# Designing a minibinder for a quinolone resistance protein

The target is a quinolone resistance protein from Bacilli.

Target sequence: MKIEKPKIPEDLASANFQEIYYQEEPYLMNCIIANCTIDREKMDKIEFSKVIFKNVTFNEVSFRNIELTDVIFDNCDLSNVDFMGGSIHKVEFKSSKILGINLSEASLVNVSFNQCNLNLSSFGFASLKQVMFADCSLQNADFYQCKFKKVQYQRSDLNDVNFSQTSLKGIDISSTSFQSLSVSLEDLNGCEVSTEQAIGFARMLGLKIKE

Starting binder: MKSLELDFPGVGKGIVHFDGDIEIEKKNFKPGRFYSGVLEFIREHEDEITEEEKEELKDKFWKLKKKLIKEFLK

Predicted structure:
């Protein structure tokens, strides 16, 4: 699978998030925002284009229907941030704490999560196209009724993830770990699994496995 | 608005009062599944809810989920 990376100019100017209040529209572009806390901000349809957030904490932030294009979050804390209904295109999340993020009803296209903690995240009713989760923790994450097209989970912890009513056809979970998973038999059709995972699913169906 | 019995995916039964009170069988609570259940409920009742009310409910229950997560993590 090929994921289109963010297209961001080199030598970005440093900016302060508060500069958004001097814009006619809530948007920032062509900048780096670093080493700060964005605190108790709430905006509908805020837009970031060609922006790097580095070492940023988003405390009590709600950006419903956010528009992200060509953005990198590097070593950020996005815990419990509200991105519901967001349009997220060509974005990288790197080495970030994304615990409990709200990405319900969002559209993600060309997105990678690398070495992120996504425990308890909400992706209900989201559309994911060309999305990678690599070396991530996704414990108790919710992918209820998602639409997947070219989604990969590599070396990630999926324990207690909810995939109910989300087709895993063509999705490879063989390098992931979990003790339990919410998924139906119909959703597993065409899912690629390891031998040990296949035995586990057989036990879920009531088969008794002889040594 | 009235109260409805809901069966939240992965959580169990609960009662939602549209005035903001929610009763959930907490012993089975899995916060990662709570919000999708809320969204499913809203979708099932979309003919009874204006777009403004729908957004208010989404916001109200998202705030509740965040509170429940904090209790879940201690």
């Amino acid at each position: 699978m090929k994921i289109e990376k963010p297209k961001i100019p080199e030598d970005l100017a440093s900016a302060n998030f508060q500069e958004i209040y001097y814009q006619e529209e809530p948007y920032l572009m062509n900048c780096i925002i670093a080493n700060c806390t964005i605190d108790r901000e709430k905006m509908d349809k805020i837009e970031f284009s060609k922006v790097i957030f580095k070492n940023v904490t988003f405390n009590e932030v709600s950006f419903r229907n956010i528009e992200l294009t060509d953005v990198i979050f590097d070593n950020c804390d996005l815990s419990n941030v509200d991105f519901m209904g967001g349009s997220i295109h060509k974005v990288e999340f790197k080495s970030s704490k994304i615990l409990g993020i709200n990405l319900s009803e969002a559209s993600l296209v060309n997105v990678s999560f690398n070495q992120c903690n996504l425990n308890l995240s909400s992706f209900g009713f989201a559309s994911l196209k060309q999305v990678m989760f690599a070396d991530c923790s996704l414990q108790n994450a919710d992918f209820y009724q998602c639409k997947f097209k070219k989604v990969q989970y590599q070396r990630s912890d999926l324990n207690d993830v909810n995939f109910s009513q989300t087709s895993l056809k063509g999705i490879d979970i063989s390098s992931t770990s979990f003790q339990s998973l919410s998924v139906s038999l119909e959703d597993l059709n065409g899912c690629e699994v390891s031998t040990e995972q296949a035995i586990g699913f057989a036990r879920m169906l009531g088969l008794k496995i002889k040594e | 608005m009235k109260s409805l019995e809901l069966d939240f995916p992965g959580v169990g039964k609960g009662i939602v009062h549209f005035d903001g009170d929610i009763e959930i069988e907490k012993k089975n609570f899995k916060p990662g599944r709570f919000y999708s259940g809320v969204l499913e409920f809203i979708r099932e009742h979309e003919d009874e809810i204006t777009e403004e009310e729908k957004e208010e409910l989404k916001d109200k229950f998202w705030k509740l989920k965040k509170k429940l997560i904090k209790e879940f993590l201690k």

Every structure and binding outcome here comes from computation rather than experiment.

## The helices and the loop before helix 1

Problem 1. The binder receives Y35M, E40I and D59Q. Its Tyr35 rests against target Met84, Asn102 and Ser104, and its Glu40 against target Tyr144, both from helix 1. On helix 2, its Asp59 forms a salt bridge with target Arg64. Is predicted binding stronger or weaker?

Solution. Weaker, so the starting design remains the incumbent, the best so far and the base for the next step. Met35 shifts to target Ser122, Ile40 meets target Phe125 and Tyr144, and Gln59 only grazes target Lys42 and Arg64. The lost charge pair may contribute.

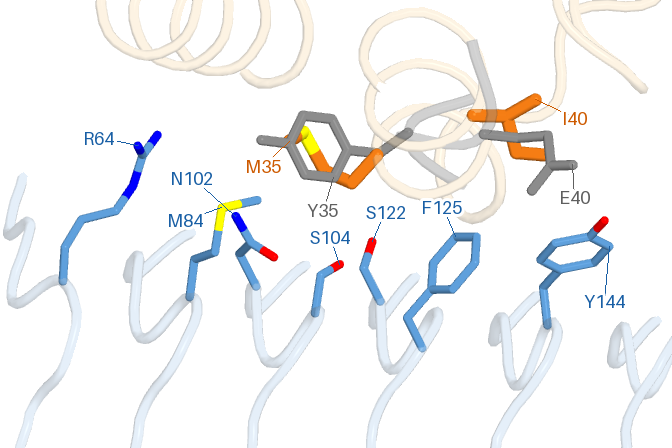
Y35M and E40I near target Met84, Ser122, Phe125 and Tyr144, with old side chains gray, new ones orange and target residues blue. Only one of the repeated predictions is pictured each time, with dashes for its possible hydrogen bonds; only those that persist from model to model count as bonds in the text.

Problem 2. Binder Phe8, on strand 1, has no stable target contact. Tyr35 sits as before, and helix 2's Trp62 lies against target Asp82, Ile101 and Asn102. Would F8H, Y35M and W62M hurt binding?

Solution. No, they are predicted to help greatly, and all three carry forward. His8 makes no lasting contact, Met35 meets target Ser122, and Met62 keeps target Asp82 and Asn102. The binder's loop gains hydrogen bonds to target Tyr144 and Asn162. Flexible methionines may let the binder settle better than bulky rings do, though no mutation is isolated.

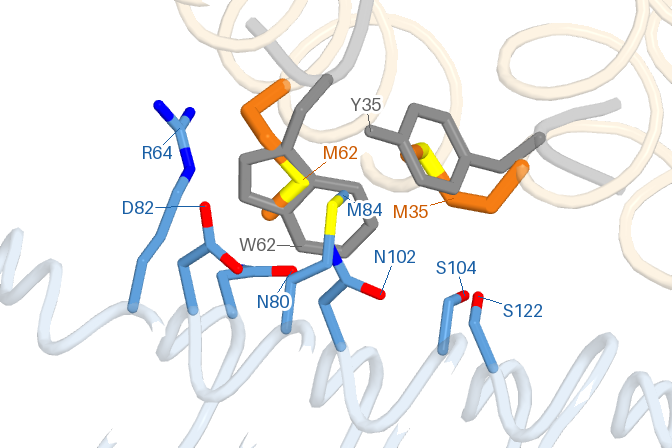
W62M and Y35M beside target Asp82, Asn102 and Ser122.

Problem 3. This step introduces G32S, R33N and M62F. In the loop, the backbone of Gly32 hydrogen-bonds to target Asn140 and Asn162, and Arg33 to target Tyr144. Met62 touches target Asp82 and Asn102. What happens to binding?

Solution. Predicted binding decreases, and the incumbent stays. Ser32 bonds to target Ser122 and Asn140, and Phe62 adds target Asn80, but Asn33 loses target Tyr144. That loss, or renewed bulk at position 62, may be responsible.

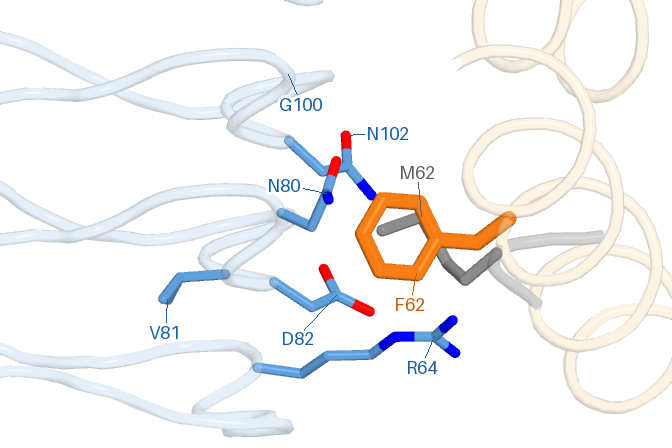
M62F among target Asn80, Asp82 and Asn102.

Problem 4. Binder Leu39 touches target Met84, Glu105 and Phe125, while its helical Val38 and Leu57 have no stable target partners. Do V38A, L39V and L57I make a better binder?

Solution. Yes, by prediction, and this variant becomes the incumbent. Val39 keeps target Glu105 and Phe125, while Ala38 and Ile57 stay off the interface. The contacts do not explain the gain.

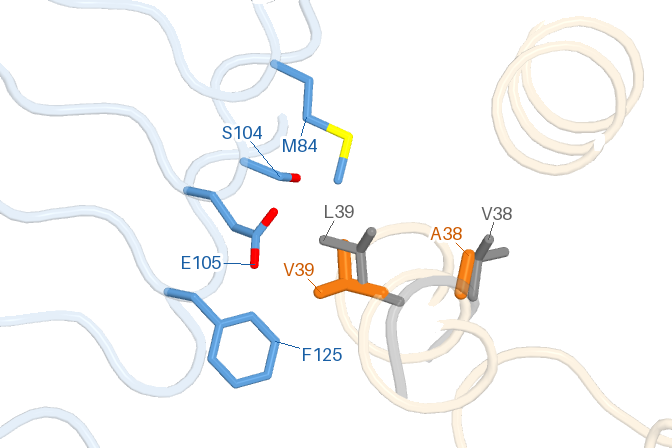
L39V and V38A with target Met84, Glu105 and Phe125.

## Around binder Ser36

Problem 5. Consider S36H, E55M and M62T. Helix 1's Ser36 hydrogen-bonds to target Asp142 and nestles against target Phe125 and Tyr144. Helix 2's Glu55 pairs with target Arg64, and Met62 touches target Asp82 and Asn102. Stronger binding or weaker?

Solution. Much weaker in the prediction, so the incumbent stands. No reliable bound arrangement emerges. Histidine may crowd serine's site, and methionine cannot form glutamate's salt bridge.

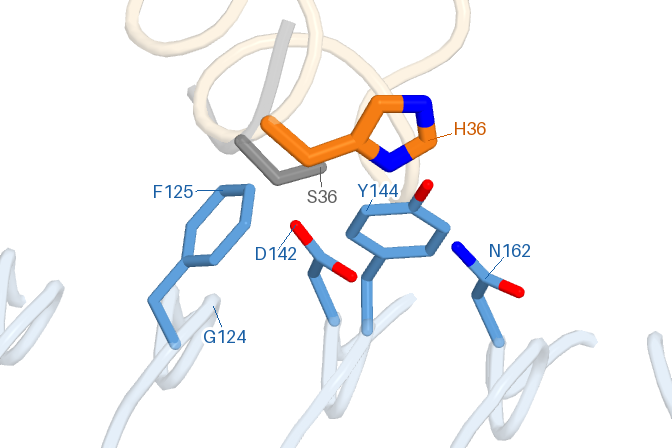
S36H with target Phe125, Asp142 and Tyr144.

Problem 6. Loop residue Pro31 touches target Leu120 and Asn140, Gly32 bonds to target Asn162, and Ser36 to target Asp142. Would P31N, G32R and S36F hurt binding?

Solution. Yes, they are predicted to hurt badly and are dropped. The binder cannot be placed with confidence. Replacing proline and glycine may reshape the loop, while phenylalanine lacks serine's hydroxyl.

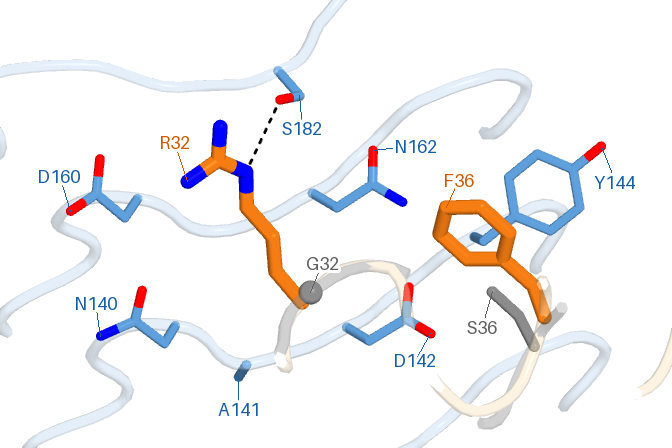
G32R and S36F near target Asn140, Asp142 and Asn162.

Problem 7. Pro31 and Ser36 sit as just described, and Val39 touches target Glu105 and Phe125. What happens with P31F, S36Y and V39L?

Solution. Predicted binding falls sharply, with no dependable placement, and the incumbent stays. Earlier incumbents tolerate Leu39, so suspicion falls on the new rings.

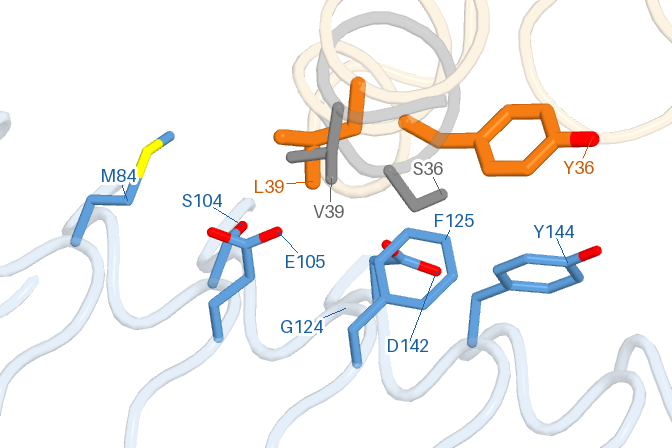
S36Y and V39L beside target Glu105, Phe125 and Asp142.

## The loop and its surroundings

Problem 8. Binder loop residues Asp19 and Phe29 lack stable target contacts, and helix 1's Phe34 just brushes target Asp142. Do D19E, F29P and F34L make a better binder?

Solution. No, predicted binding is about equal, so they are not kept. None of the new residues holds the target, suggesting that these peripheral positions tolerate change.

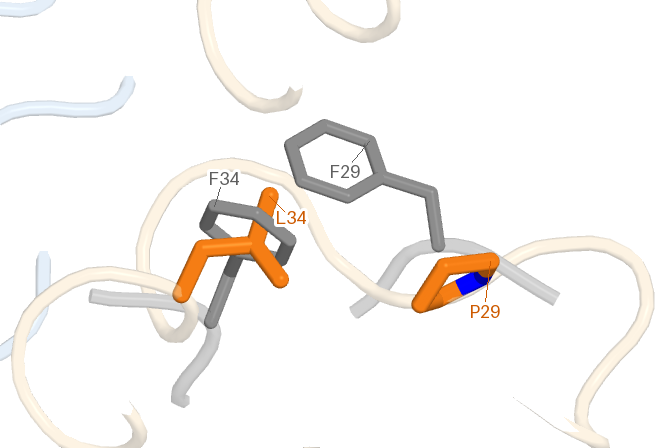
F34L and F29P, with no target residue near enough to draw.

Problem 9. Take F29P, G32S and H45N. Of the old residues, only Gly32 engages the target, bonding to its Asn162. Is binding stronger or weaker?

Solution. Neither: it is predicted to be similar, and the incumbent remains. Ser32 touches target Leu120 and bonds to target Ser122 and Asn140, while binder Arg33 trades target Tyr144 for Asn162 and Ser182. Gains and losses may cancel.

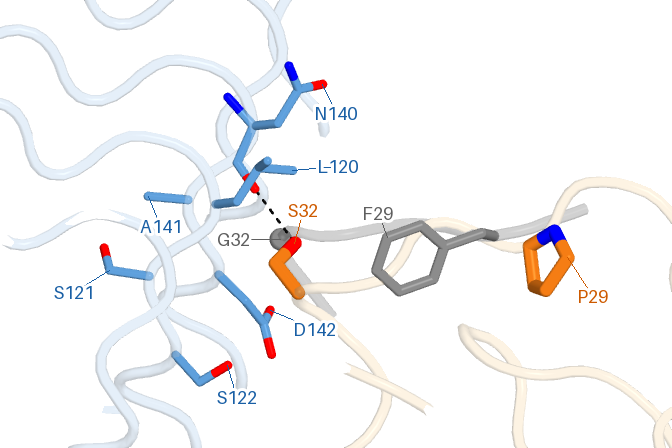
G32S and F29P near target Leu120, Ser122 and Asn140, with the old binder laid onto the new pose.

## Along both helices

Problem 10. Binder Glu40 touches target Phe125 and hydrogen-bonds to target Tyr144. At helix 2's end, Phe72 meets target Leu120 and Asn140, and Leu73 meets target Leu99 and Leu120. Would E40Q, F72I and L73F hurt?

Solution. Yes, they are expected to weaken binding and are discarded. Phe73 preserves leucine's contacts, but Gln40 keeps only target Phe125 and Ile72 disengages. Either loss could matter.

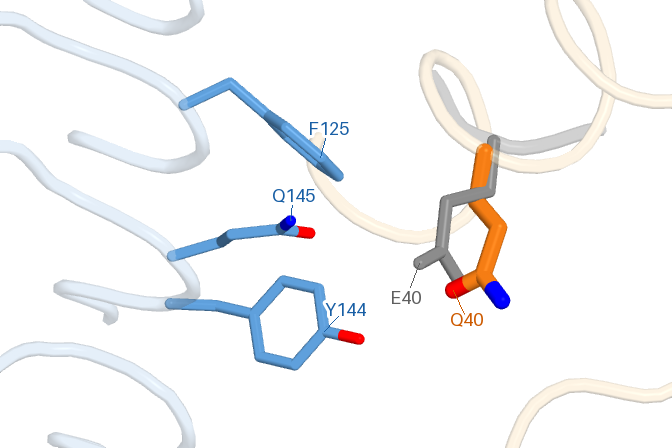
E40Q beside target Phe125 and Tyr144.

Problem 11. Binder Ser36 bonds to target Asp142, while Glu55 and Lys66 form salt bridges with target Arg64 and Glu60, respectively. What do S36L, E55Y and K66Q do to binding?

Solution. Modelled binding drops steeply, leaving the incumbent in place. The bound arrangement is uncertain, but removing a hydroxyl and two charges plausibly loosens both helices.

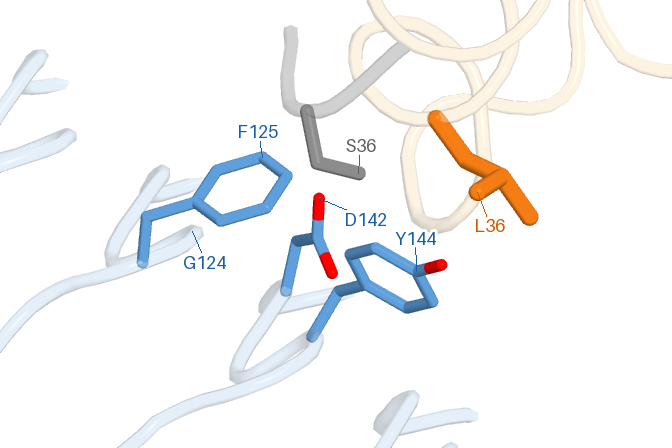
S36L with target Phe125, Asp142 and Tyr144.

Problem 12. Binder Arg33 bonds to target Tyr144, Ser36 bonds to target Asp142, and Leu73 lies against target Leu99 and Leu120. Do R33K, S36L and L73I improve the binder?

Solution. No, it is predicted to be far worse, and the incumbent holds. Leu36 touches target Tyr144 but loses the bonds to target Asp142, and Lys33 and Ile73 make only glancing contact. Binder Val39 and Glu40 also lose contacts, suggesting that leucine displaces helix 1.

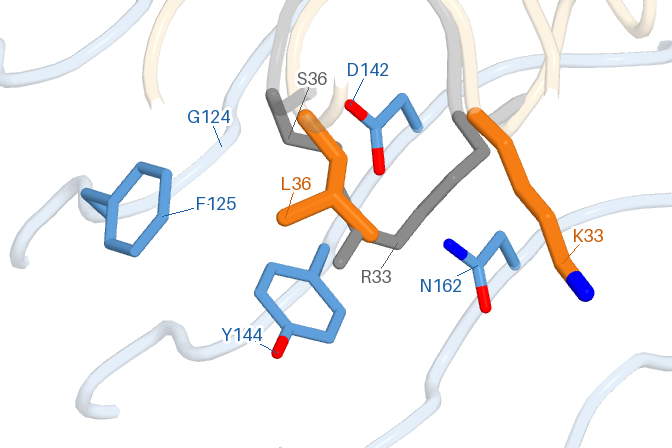
S36L and R33K near target Asp142, Tyr144 and Asn162.

Problem 13. Consider S36Y, V39T and I69N. Ser36 bonds to target Asp142, Val39 touches target Glu105 and Phe125, and helix 2's Ile69 touches target Leu120. Stronger or weaker?

Solution. Predicted binding is far weaker, so nothing carries forward. Tyr36 retains only target Tyr144, and Thr39 only target Phe125. Asn69 adds a hydrogen bond to target Asn80, apparently too little to offset helix 1's losses.

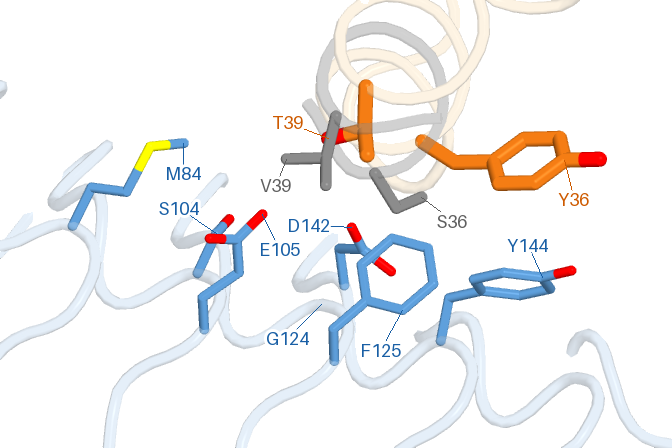
S36Y and V39T among target Glu105, Phe125, Asp142 and Tyr144.

Problem 14. Binder Lys66 pairs with target Glu60. Ile69 and Phe72 rest on target Leu120, with Phe72 also reaching target Asn140. Would K66R, I69S and F72T hurt?

Solution. Yes, predicted binding weakens, and the incumbent stays. Arg66 hydrogen-bonds to target Val61, Ser62 and Asn80, but Ser69 and Thr72 let go of target Leu120. Small polar side chains probably cover that hydrophobic spot poorly.

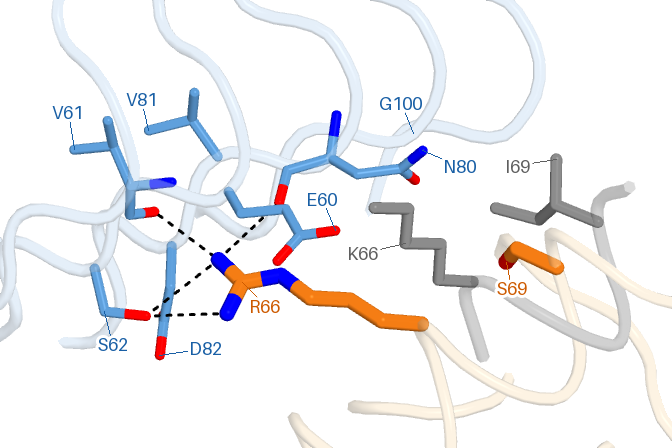
K66R and I69S with target Glu60, Val61, Ser62 and Asn80.

Problem 15. Binder Phe34 skims target Asp142, Met35 touches target Ser122, and Met62 touches target Asp82 and Asn102. What happens after F34K, M35H and M62V?

Solution. Computed binding decreases greatly, and the mutations are dropped. No trustworthy placement results. Histidine and valine may lack methionine's flexible reach, though the added charge could also contribute.

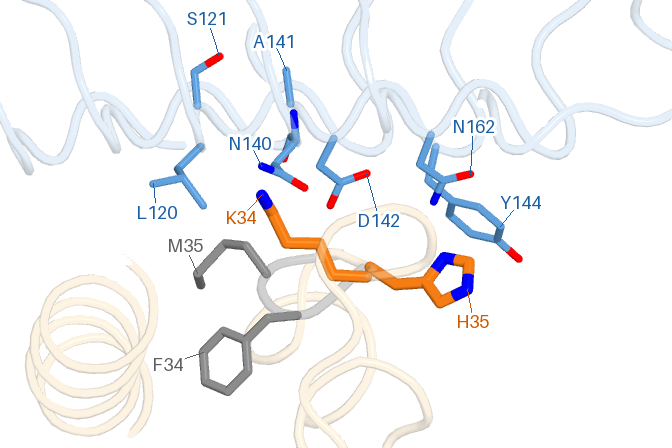
M35H and F34K near target Leu120, Asn140 and Asp142, with the variant laid onto the earlier design's pose.

Problem 16. Binder Asp59 pairs with target Lys42 and Arg64, Lys66 pairs with target Glu60, and Phe72 touches target Leu120 and Asn140. Do D59L, K66R and F72I make a better binder?

Solution. No, a much worse one by prediction, so they are not kept. Arg66 bonds to the backbone of target Val61 and Asn80, but Leu59 cannot form salt bridges and Ile72 loses touch. Those losses probably outweigh the new bonds.

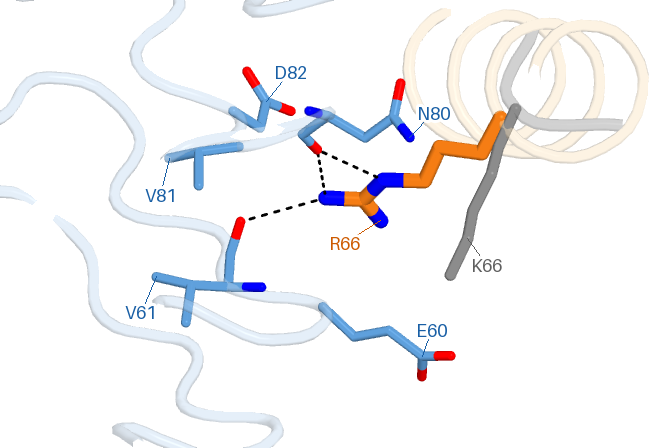
K66R beside target Glu60, Val61 and Asn80.

## The whole interface

The best design carries F8H, Y35M and W62M from step 2 and V38A, L39V and L57I from step 4. It is predicted to bind far better than the start, with a confidently modelled interface.

Final binder: MKSLELDHPGVGKGIVHFDGDIEIEKKNFKPGRFMSGAVEFIREHEDEITEEEKEEIKDKFMKLKKKLIKEFLK

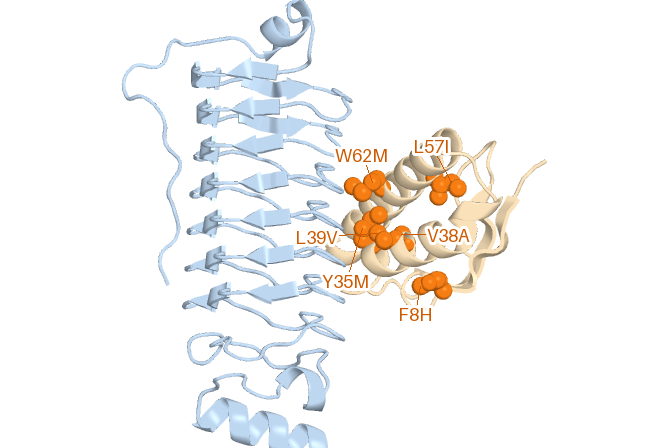
The final complex, with the target pale blue, the binder pale orange and side chains that differ from the start as orange spheres.

The mutations come in groups, so preferences at single positions are inferences. Most consistently, the predictions favor a small hydrogen-bonding serine at binder position 36, facing target Asp142. Every variant with histidine, leucine, phenylalanine or tyrosine there fares far worse.

They also favor flexible methionines at binder positions 35 and 62, and Val39 and Glu40 against target Phe125. Hydrophobic Ile69, Phe72 and Leu73 cover target Leu120, and isoleucine or threonine at 72 loses that contact. Complementary charges complete the interface: binder Arg43 with target Glu105, binder Glu55 and Asp59 with target Arg64, and binder Lys66 with target Glu60.

Peripheral positions appear forgiving, but the predictions argue against enlarging binder Ser36, shrinking its Phe72 or neutralizing the acids that face target Arg64.